Engineer: The target is the FaeA/PapI family transcriptional regulator from Escherichia, possibly one domain of it, and the binder is a nanobody. Structures and binding effects alike are computed here, not measured.
Target sequence: MKKNHSLIVRFLIAKKNIGVDNVSTREIADSIELTIYQARQQLEYLCQYGVVERISTERGRPTMWRIPC
Starting nanobody, numbered sequentially along the chain: QVKLEESGGGLVQAGGSLRLSCAASERSVSKKPTAWFRQAPGAEREFVAVIMELIGFIYYADSVKGRFTISRDNAKVTVYLQMNNLKREDTAVYFCAVRVKPSGFLSPRDYDYWGQGTQVTVSS

Here is the predicted structure of the unmutated complex.
């Protein structure tokens, strides 16, 4: 649980450093070898903790996540 | 309401080491994200390192990675920054900061409480 939180945050920071601010739940799950369900649960927790931000996109589009700016 | 006090700064030769301490006045912030920032003359405050116990996360700016170590004592009320292999570009006022409200963690505006800073000067 805590290991996965750290991996997600490091991945998002790495993406931000190369100019990619918004990352989908699927890409995050794939990057750290989680199911989409597991990744979403981790991301919701990180979002409540305030280190990850949920980004609403157009209707029908996947949920995106970022390090708060 | 929360007071943070930095200590351990000073003058050191390049290649040397210093250990900074950040003491919090209240245990209520003992597990909150705690970071070090630094500010060189004429520059904006720059992120150095953060420790987040609740998610088991420590993160360093690229410029200090491998040379600086952030840690917390057994009592969880003091945060340290061990600075090794110091370089001239590390010269700055170092500030500790604590985040209590949900926010990011890489920007000074993400932090709610700040110390007054401690000067680190690295000579050639």
């Amino acid at each position: 649980m805590k290991k996965n939180h750290s991996l997600i945050v490091r991945f998002l920071i790495a993406k931000k450093n190369i100019g990619v601010d918004n990352v989908s739940t699927r890409e995050i799950a794939d990057s750290i070898e989680l199911t989409i369900y597991q990744a979403r649960q981790q991301l919701e927790y990180l979002c409540q903790y305030g280190v990850v931000e949920r980004i609403s996109t157009e209707r029908g589009r996947p949920t995106m996540w970022r390090i708060p700016c | 309401q929360v007071k943070l006090e930095e200590s351990g700064g000073g003058l050191v030769q390049a290649g040397g080491s210093l250990r900074l301490s950040c003491a919090a006045s209240e245990r209520s912030v003992s597990k909150k994200p705690t970071a070090w920032f630094r500010q060189a003359p004429g520059a904006e405050r720059e992120f150095v390192a953060v420790i987040m116990e609740l998610i088991g996360f420590i993160y360093y700016a690229d410029s200090v990675k491998g040379r600086f170590t952030i840690s917390r004592d057994n009592a969880k009320v003091t945060v340290y920054l061990q600075m090794n292999n110091l370089k001239r570009e590390d010269t700055a006022v170092y500030f500790c900061a604590v985040r209590v409200k949900p926010s990011g963690f890489l920007s000074p505006r993400d932090y709610d409480y700040w110390g007054q800073g401690t000067q680190v000067t690295v000579s050639s």

Engineer: The first variant carries three mutations in CDR3: P102T, F105P and R109K. What do those residues do beforehand, and how does the variant fare?

Analyst: Phe105 packs against the target's Val9, Ile13, Val51 and Ile67. The side chain of Arg109 hydrogen-bonds to the backbone of the target's Cys69, while Pro102 only grazes Gln48 and Gly50. The variant is predicted to be strongly deleterious, so the starting design stays the best design so far. The model gives no reliable placement for the new side chains. Proline lacks the aromatic ring that Phe105 sets among hydrophobic residues, which may contribute, but the three mutations can't be separated.

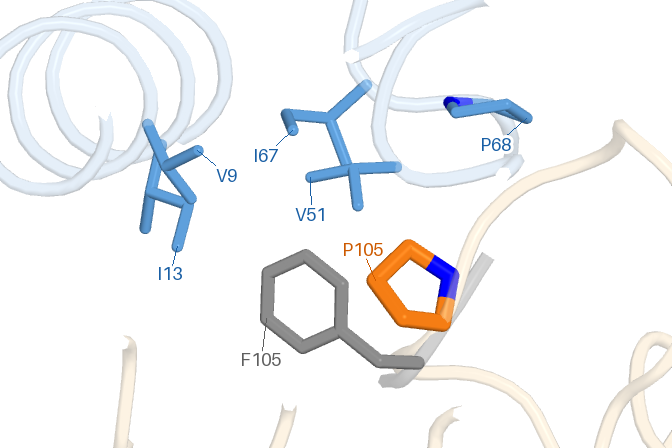
Close-up of F105P, with the old side chain in gray, the new one in orange and the target's Val9, Ile13, Val51, Ile67 and Pro68 in blue. The close-ups each come from a single predicted structure, whose polar contacts are dashed; a bond that most other predictions lack is treated as absent in the text.

Engineer: Now a single mutation in CDR2, I55L. It swaps one hydrophobic residue for another of the same size.

Analyst: Ile55 packs on the target's His5, Leu46 and Tyr49. I55L makes a poorer predicted binder, and the starting design is kept. The contacts of Leu55 can't be read with confidence, so they don't explain the result. Size and polarity barely change, so the different branching of the side chain may matter.

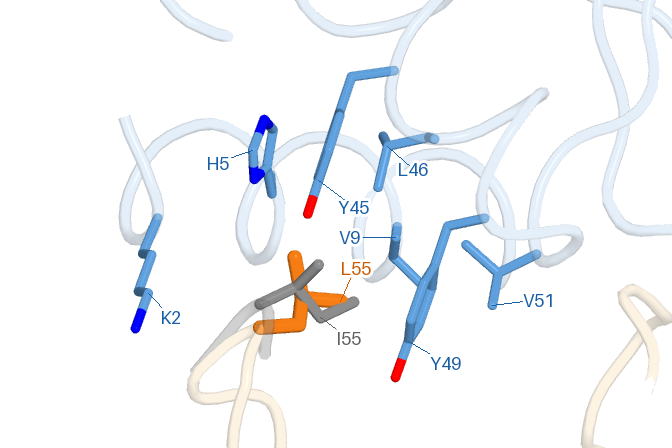
Close-up of I55L, laid onto the earlier design's pose, with the target's Lys2, His5, Val9, Tyr45, Leu46, Tyr49 and Val51.

Engineer: Back in CDR3, what about R99F together with P102Y?

Analyst: Arg99 uses its side chain to hydrogen-bond to the backbone of the target's Tyr49 and Gly50. Pro102 sits at the edge, just reaching Gln48 and Gly50. The pair is predicted to be deleterious and is dropped. Neither new aromatic residue settles into a dependable position. A likely factor is that phenylalanine's side chain can't form the hydrogen bonds arginine made, although P102Y may share the blame.

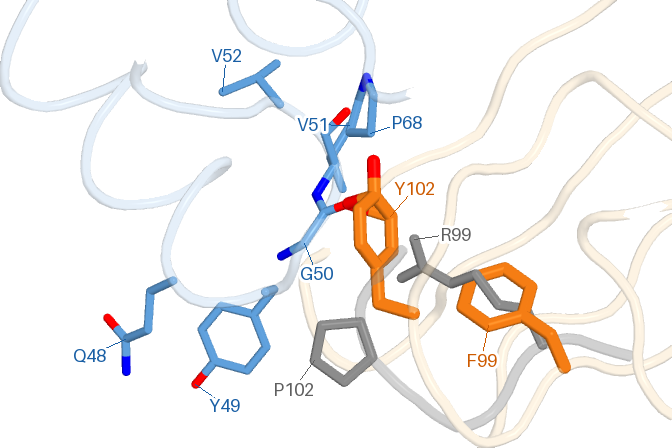
Close-up of P102Y and R99F near the target's Gln48, Tyr49, Gly50, Val51, Val52 and Pro68.

Engineer: The next variant puts asparagine at two CDR2 positions, I55N and F57N.

Analyst: Ile55 covers the target's His5, Leu46 and Tyr49, and Phe57 packs on Ser6, Val9 and Arg10. This is a far poorer predicted binder, and the starting design remains in place. No trustworthy contacts can be given for either asparagine. Both mutations replace a hydrophobic side chain with a polar one, which probably weakens the packing, but their separate effects are unknown.

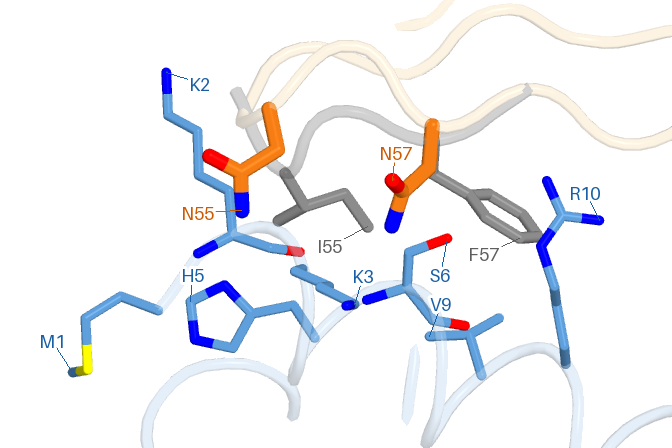
Close-up of I55N and F57N, laid onto the earlier design's pose, with the target's Met1, Lys2, Lys3, His5, Ser6, Val9 and Arg10.

Engineer: What happens with Y59F in CDR2 combined with R99G and F105D in CDR3?

Analyst: Tyr59 packs on the target's Ile13. Arg99 holds the backbone of Tyr49 and Gly50 through its side chain, and Phe105 packs on Val9, Ile13, Val51 and Ile67. The combination is predicted to be severely damaging, so it isn't carried forward. The modelled interface is too uncertain to assign new contacts. Aspartate would bring a negative charge to a largely hydrophobic site, a plausible problem, though the loss can't be pinned on F105D alone.

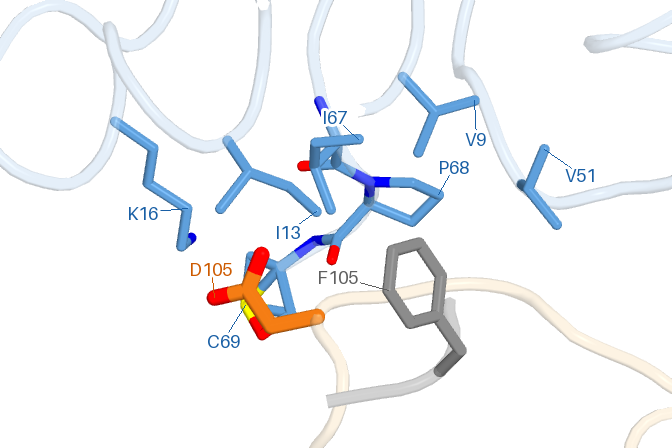
Close-up of F105D, laid onto the earlier design's pose, with the target's Val9, Ile13, Lys16, Val51, Ile67, Pro68 and Cys69.

Engineer: And F57Q by itself?

Analyst: Phe57 lies over the target's Ser6, Val9 and Arg10, which are in a helix. F57Q is predicted to be highly deleterious, and the starting design still leads. Where Gln57 would sit is unclear. Since this is a lone mutation, the loss belongs to position 57, and the likely reason is that a polar amide is a poor substitute for a hydrophobic side chain there.

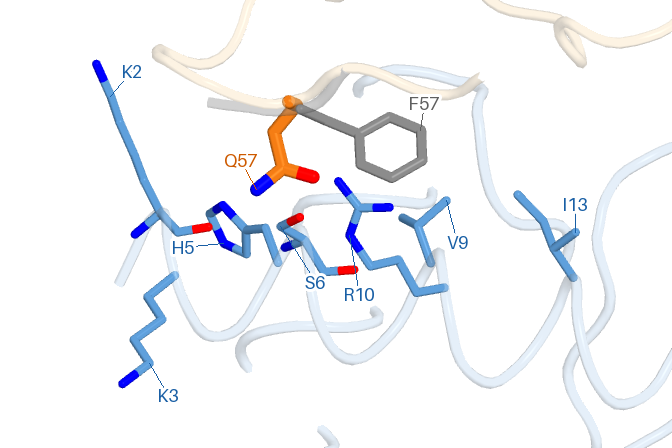
Close-up of F57Q, laid onto the earlier design's pose, with the target's Lys2, Lys3, His5, Ser6, Val9, Arg10 and Ile13.

Engineer: Next is another CDR2 pair, I55K and I58Y.

Analyst: Ile55 packs on the target's His5, Leu46 and Tyr49. Ile58 contributes through its backbone, which hydrogen-bonds to Arg10. The variant is a poorer predicted binder, and the best design so far doesn't change. Its new contacts remain unresolved. A charged lysine may suit the space beside Leu46 and Tyr49 less well than isoleucine, but I58Y could also be responsible.

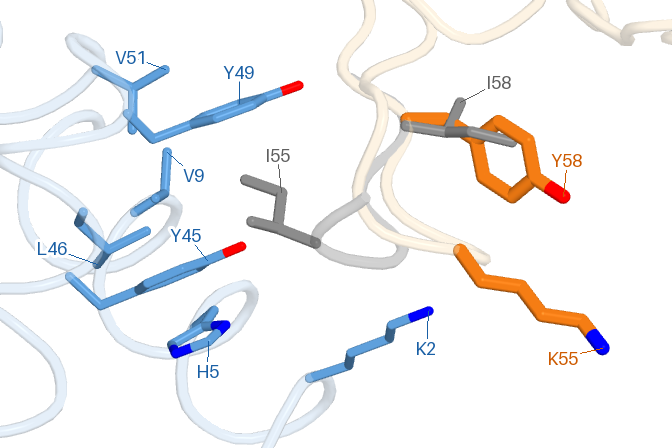
Close-up of I55K and I58Y, laid onto the earlier design's pose, with the target's Lys2, His5, Val9, Tyr45, Leu46, Tyr49 and Val51.

Engineer: How about G56P, F57L and F105L together?

Analyst: Gly56 lightly touches the target's Lys2 and Ser6. Phe57 packs on Ser6, Val9 and Arg10, and Phe105 on Val9, Ile13, Val51 and Ile67. The triple variant is predicted to be much worse and is set aside. The model doesn't commit to a pose for the new residues. Both leucines stay hydrophobic but lose an aromatic ring, and proline stiffens the backbone at 56. Nothing here shows which change does the harm.

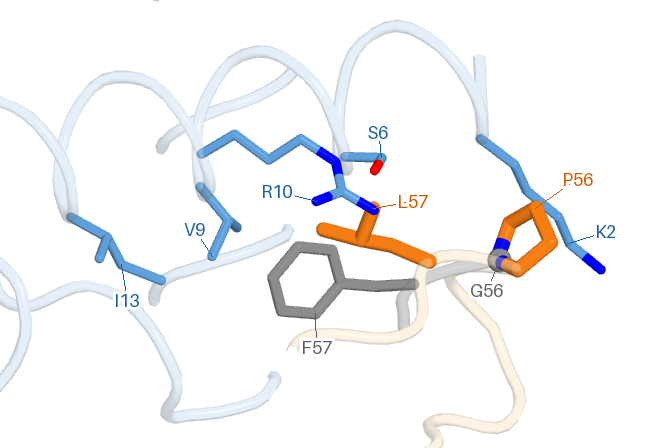
Close-up of F57L and G56P, laid onto the earlier design's pose, with the target's Lys2, Ser6, Val9, Arg10 and Ile13.

Engineer: Then there's G56N with G104I and F105I.

Analyst: Gly56 skims the target's Lys2 and Ser6, and Gly104 does much the same with Gly50 and Pro68. Phe105 does the real packing, on Val9, Ile13, Val51 and Ile67. The variant is predicted to be deleterious, so the starting design stands. Again, the new contacts can't be trusted. Isoleucine at 104 adds bulk where glycine had no side chain, which may crowd the loop, but the three effects remain tangled.

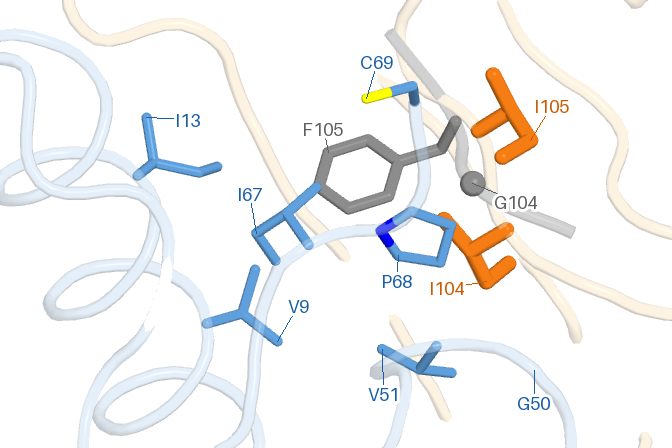
Close-up of F105I and G104I near the target's Val9, Ile13, Gly50, Val51, Ile67, Pro68 and Cys69.

Engineer: Position 57 again, this time with F57W alone.

Analyst: Phe57 packs on the target's Ser6, Val9 and Arg10. F57W is predicted to be beneficial and becomes the best design so far. Trp57 packs on His5, Val9 and Val51 and hydrogen-bonds to Ser6. Elsewhere, Ile55 gains Tyr45, Tyr59 gains Val9, and Gly104 forms a backbone-to-backbone hydrogen bond with Gly50, while Pro33 in CDR1 loses Tyr49. Tryptophan probably helps by staying large and aromatic while also being able to hydrogen-bond.

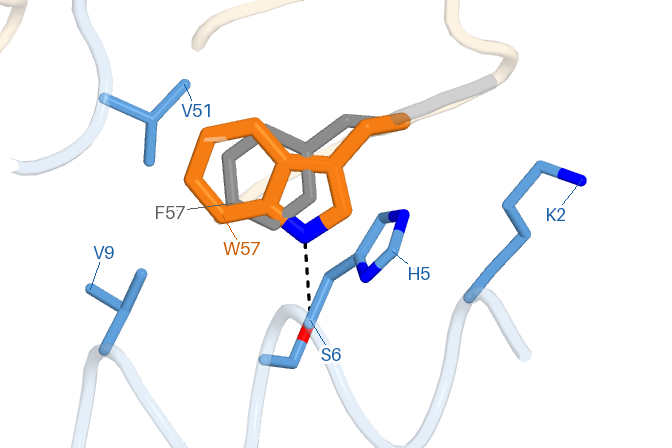
Close-up of F57W, with the old binder laid onto the new pose, and the target's Lys2, His5, Ser6, Val9 and Val51.

Engineer: With Trp57 in place, consider L54K and G56D, on either side of Ile55.

Analyst: Leu54 makes only slight contact with the target's Tyr45 and Tyr49, and Gly56 just reaches Lys2. The pair is predicted to be advantageous, and both mutations are kept. Lys54 now packs on Tyr49, and Asp56 packs on Lys2. The opposite charges of Asp56 and the target's Lys2 offer a likely reason, though the gain belongs to the pair and can't be divided.

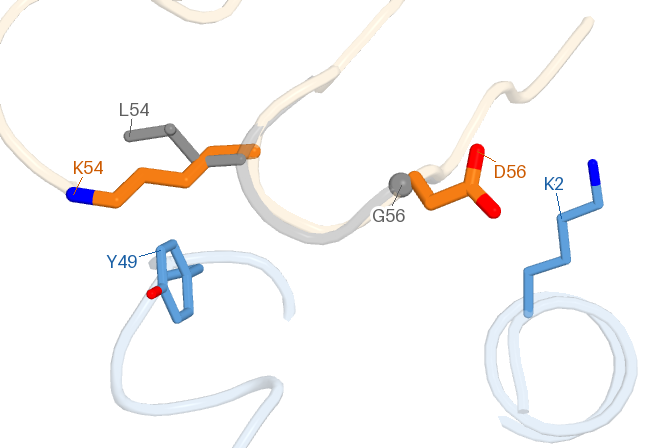
Close-up of L54K and G56D near the target's Lys2 and Tyr49.

Engineer: On that background, what does G104N do?

Analyst: The backbone of Gly104 hydrogen-bonds with the backbone of the target's Gly50. G104N is predicted to be very damaging, and the best design so far is unchanged. Asn104 has no dependable placement. The mutation acts alone, so position 104 is clearly sensitive in the predictions. Adding any side chain where glycine has none may disturb this close backbone contact.

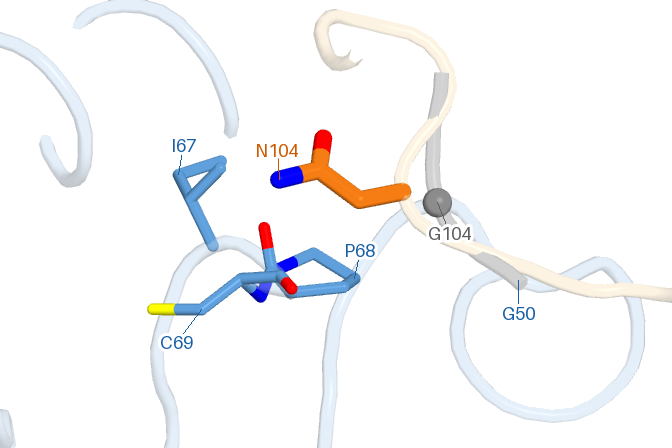
Close-up of G104N, laid onto the earlier design's pose, with the target's Gly50, Ile67, Pro68 and Cys69.

Engineer: Now W57L, which replaces the tryptophan with a smaller hydrophobic residue.

Analyst: Trp57 packs on the target's His5, Val9 and Val51 and hydrogen-bonds to Ser6. Even so, W57L is a better predicted binder, and Leu57 is carried forward. It packs on Ser6, Val9 and Arg10. Ile55 gains His5, Leu46 and Val51, whereas Tyr59 loses Val9 and Arg10. The binder's Lys65 also no longer sits near the like-charged Arg10. Perhaps the smaller side chain keeps the hydrophobic character while letting its neighbors pack better. Leucine at 57 was also in the failed triple variant, so its partners or the different background may have mattered there.

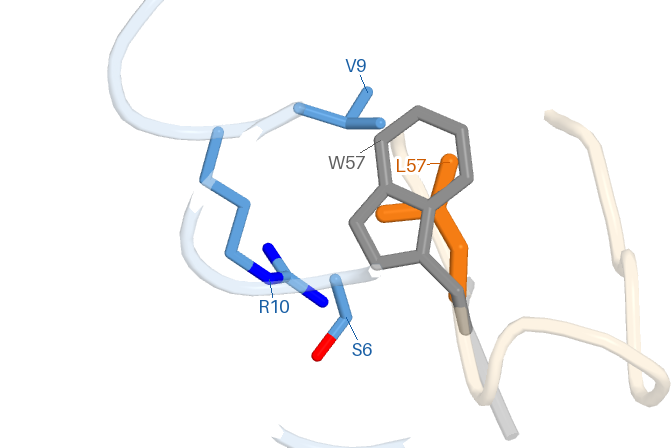
Close-up of W57L, with the old binder laid onto the new pose, and the target's Ser6, Val9 and Arg10.

Engineer: What about S28T and K32D in CDR1 with D110I in CDR3?

Analyst: None of the three original residues keeps a steady contact with the target. The variant is nevertheless predicted to be beneficial, and all three mutations stay. The new residues don't settle against the target either. Pro33 regains Tyr49 and Phe105 gains Ile67, but Phe105 loses Val9, Asp56 loses a backbone hydrogen bond to Ser6, and Arg109 loses its bond to the backbone of Cys69. These mixed changes don't explain the gain, and no single mutation can claim it.

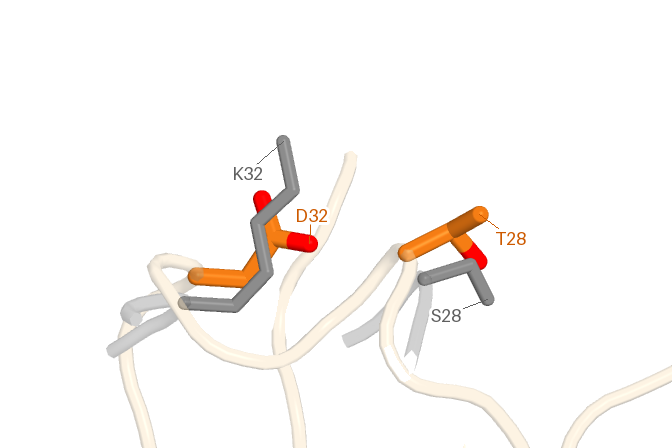
Close-up of S28T and K32D, where no target residue is close enough to be drawn.

Engineer: Next, I55Q, R99W and F105L together.

Analyst: Ile55 now packs on the target's His5, Leu46, Tyr49 and Val51. The side chain of Arg99 hydrogen-bonds to the backbone of Tyr49, and Phe105 packs on Ile13, Val51 and Ile67. The variant is predicted to be profoundly deleterious and is rejected. Its interface can't be read reliably. Glutamine puts a polar group where isoleucine packed, which may hurt, but three contact positions change at once.

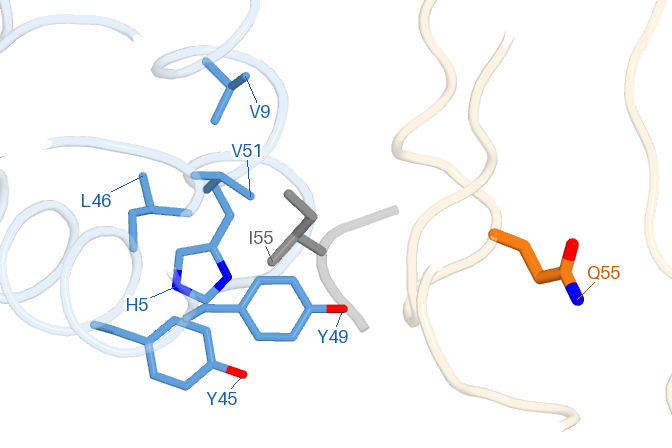
Close-up of I55Q, laid onto the earlier design's pose, with the target's His5, Val9, Tyr45, Leu46, Tyr49 and Val51.

Engineer: And D56I with G104S?

Analyst: Asp56 packs on the target's Lys2, and Gly104 shares a backbone-to-backbone hydrogen bond with Gly50. This is a far poorer predicted binder, so both original residues remain. Neither replacement has a clear set of contacts. D56I removes a negative charge beside a positive lysine, a probable cost, while G104S puts a side chain at a position already sensitive to one. Their shares are unknown.

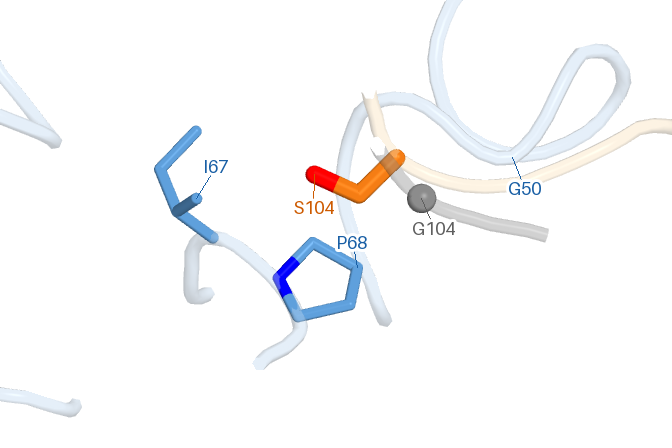
Close-up of G104S near the target's Gly50, Ile67 and Pro68.

Engineer: R99Y is a single mutation. Can tyrosine stand in for the arginine?

Analyst: Arg99 hydrogen-bonds through its side chain to the backbone of the target's Tyr49. R99Y is predicted to be extremely damaging, and Arg99 is retained. Tyr99 finds no steady contact of its own. Met52 gains Tyr49 and Phe105 gains Val9, but Pro33 loses Tyr49 and Phe105 loses Val51. Losing the arginine's hydrogen bond is the likeliest reason.

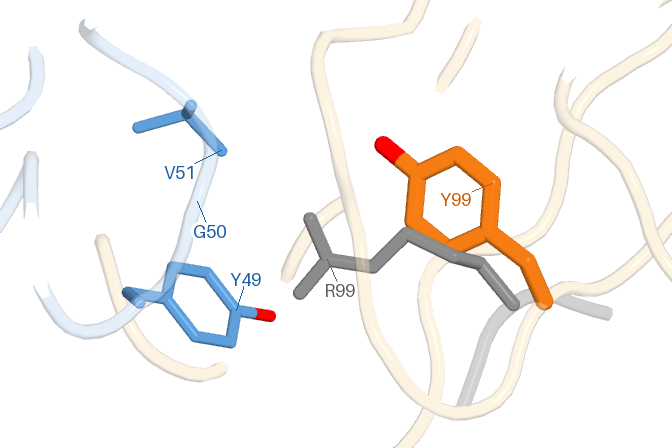
Close-up of R99Y near the target's Tyr49, Gly50 and Val51.

Engineer: Then E53Y in CDR2 with P102V and F105Y in CDR3.

Analyst: Glu53 barely reaches the target's Lys2, Pro102 packs on Tyr49, and Phe105 packs on Ile13, Val51 and Ile67. The combination is predicted to be heavily deleterious and is discarded. The new side chains can't be placed with confidence. Tyrosine keeps the ring at 105 but adds a polar hydroxyl among hydrophobic residues, which may be unfavorable. The other two mutations could matter as much.

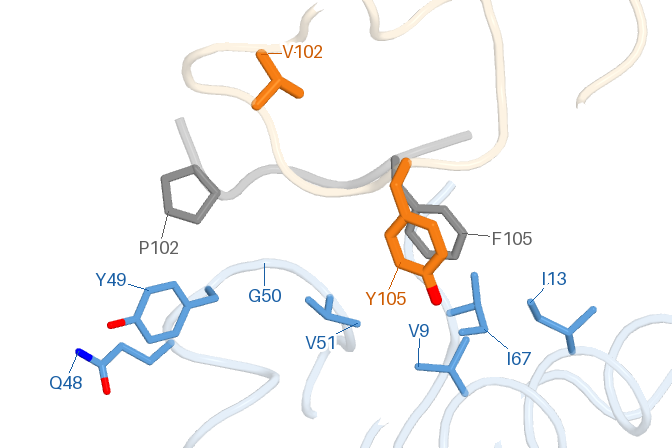
Close-up of F105Y and P102V near the target's Val9, Ile13, Gln48, Tyr49, Gly50, Val51 and Ile67.

Engineer: Which design comes out on top?

Analyst: The one carrying S28T, K32D, L54K, G56D, F57L and D110I relative to the start. It is a far better predicted binder than the starting design, with moderate confidence in its modelled interface.
Final nanobody: QVKLEESGGGLVQAGGSLRLSCAASERTVSKDPTAWFRQAPGAEREFVAVIMEKIDLIYYADSVKGRFTISRDNAKVTVYLQMNNLKREDTAVYFCAVRVKPSGFLSPRIYDYWGQGTQVTVSS

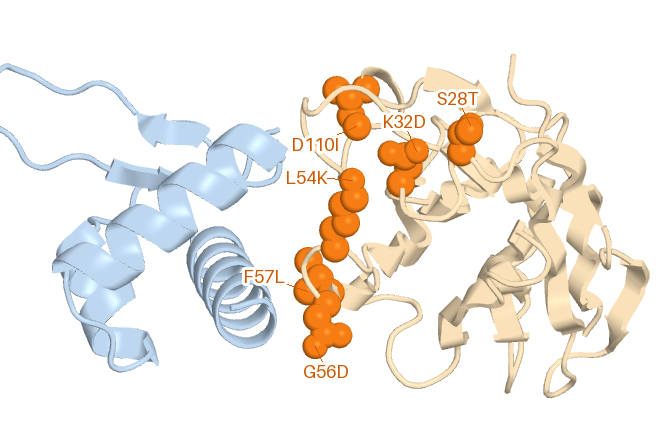
The whole final complex, with the target in pale blue, the binder in pale orange and the side chains that differ from the start as orange spheres.

Engineer: What does this target want from a binder?

Analyst: The predictions favor a hydrophobic core flanked by a few precise polar contacts. At 55, they favor isoleucine against the target's His5, Leu46, Tyr49 and Val51. Even leucine alone is worse, and the variants with asparagine, lysine or glutamine there also lose. Position 57 wants a hydrophobic side chain over Ser6, Val9 and Arg10: tryptophan improves on phenylalanine, leucine improves on tryptophan, and glutamine fails badly.

Phenylalanine is the safest choice at 105, facing Ile13, Val51 and Ile67. Every variant that replaces it loses, but always alongside other mutations, so its own weight is unproven. Arginine at 99 should stay for its side-chain hydrogen bond to the backbone of Tyr49; tyrosine alone is very costly. Glycine at 104 should stay too, since asparagine alone is strongly unfavorable and the variants with isoleucine or serine also lose.

Around the edge, the predictions favor Lys54 near Tyr49 and Asp56 near the positively charged Lys2, though these were only gained as a pair. The benefit of Thr28, Asp32 and Ile110 is likewise shared, and the contacts don't explain it. What to avoid is polar substitution at 55 or 57, loss of Arg99, and any side chain at 104.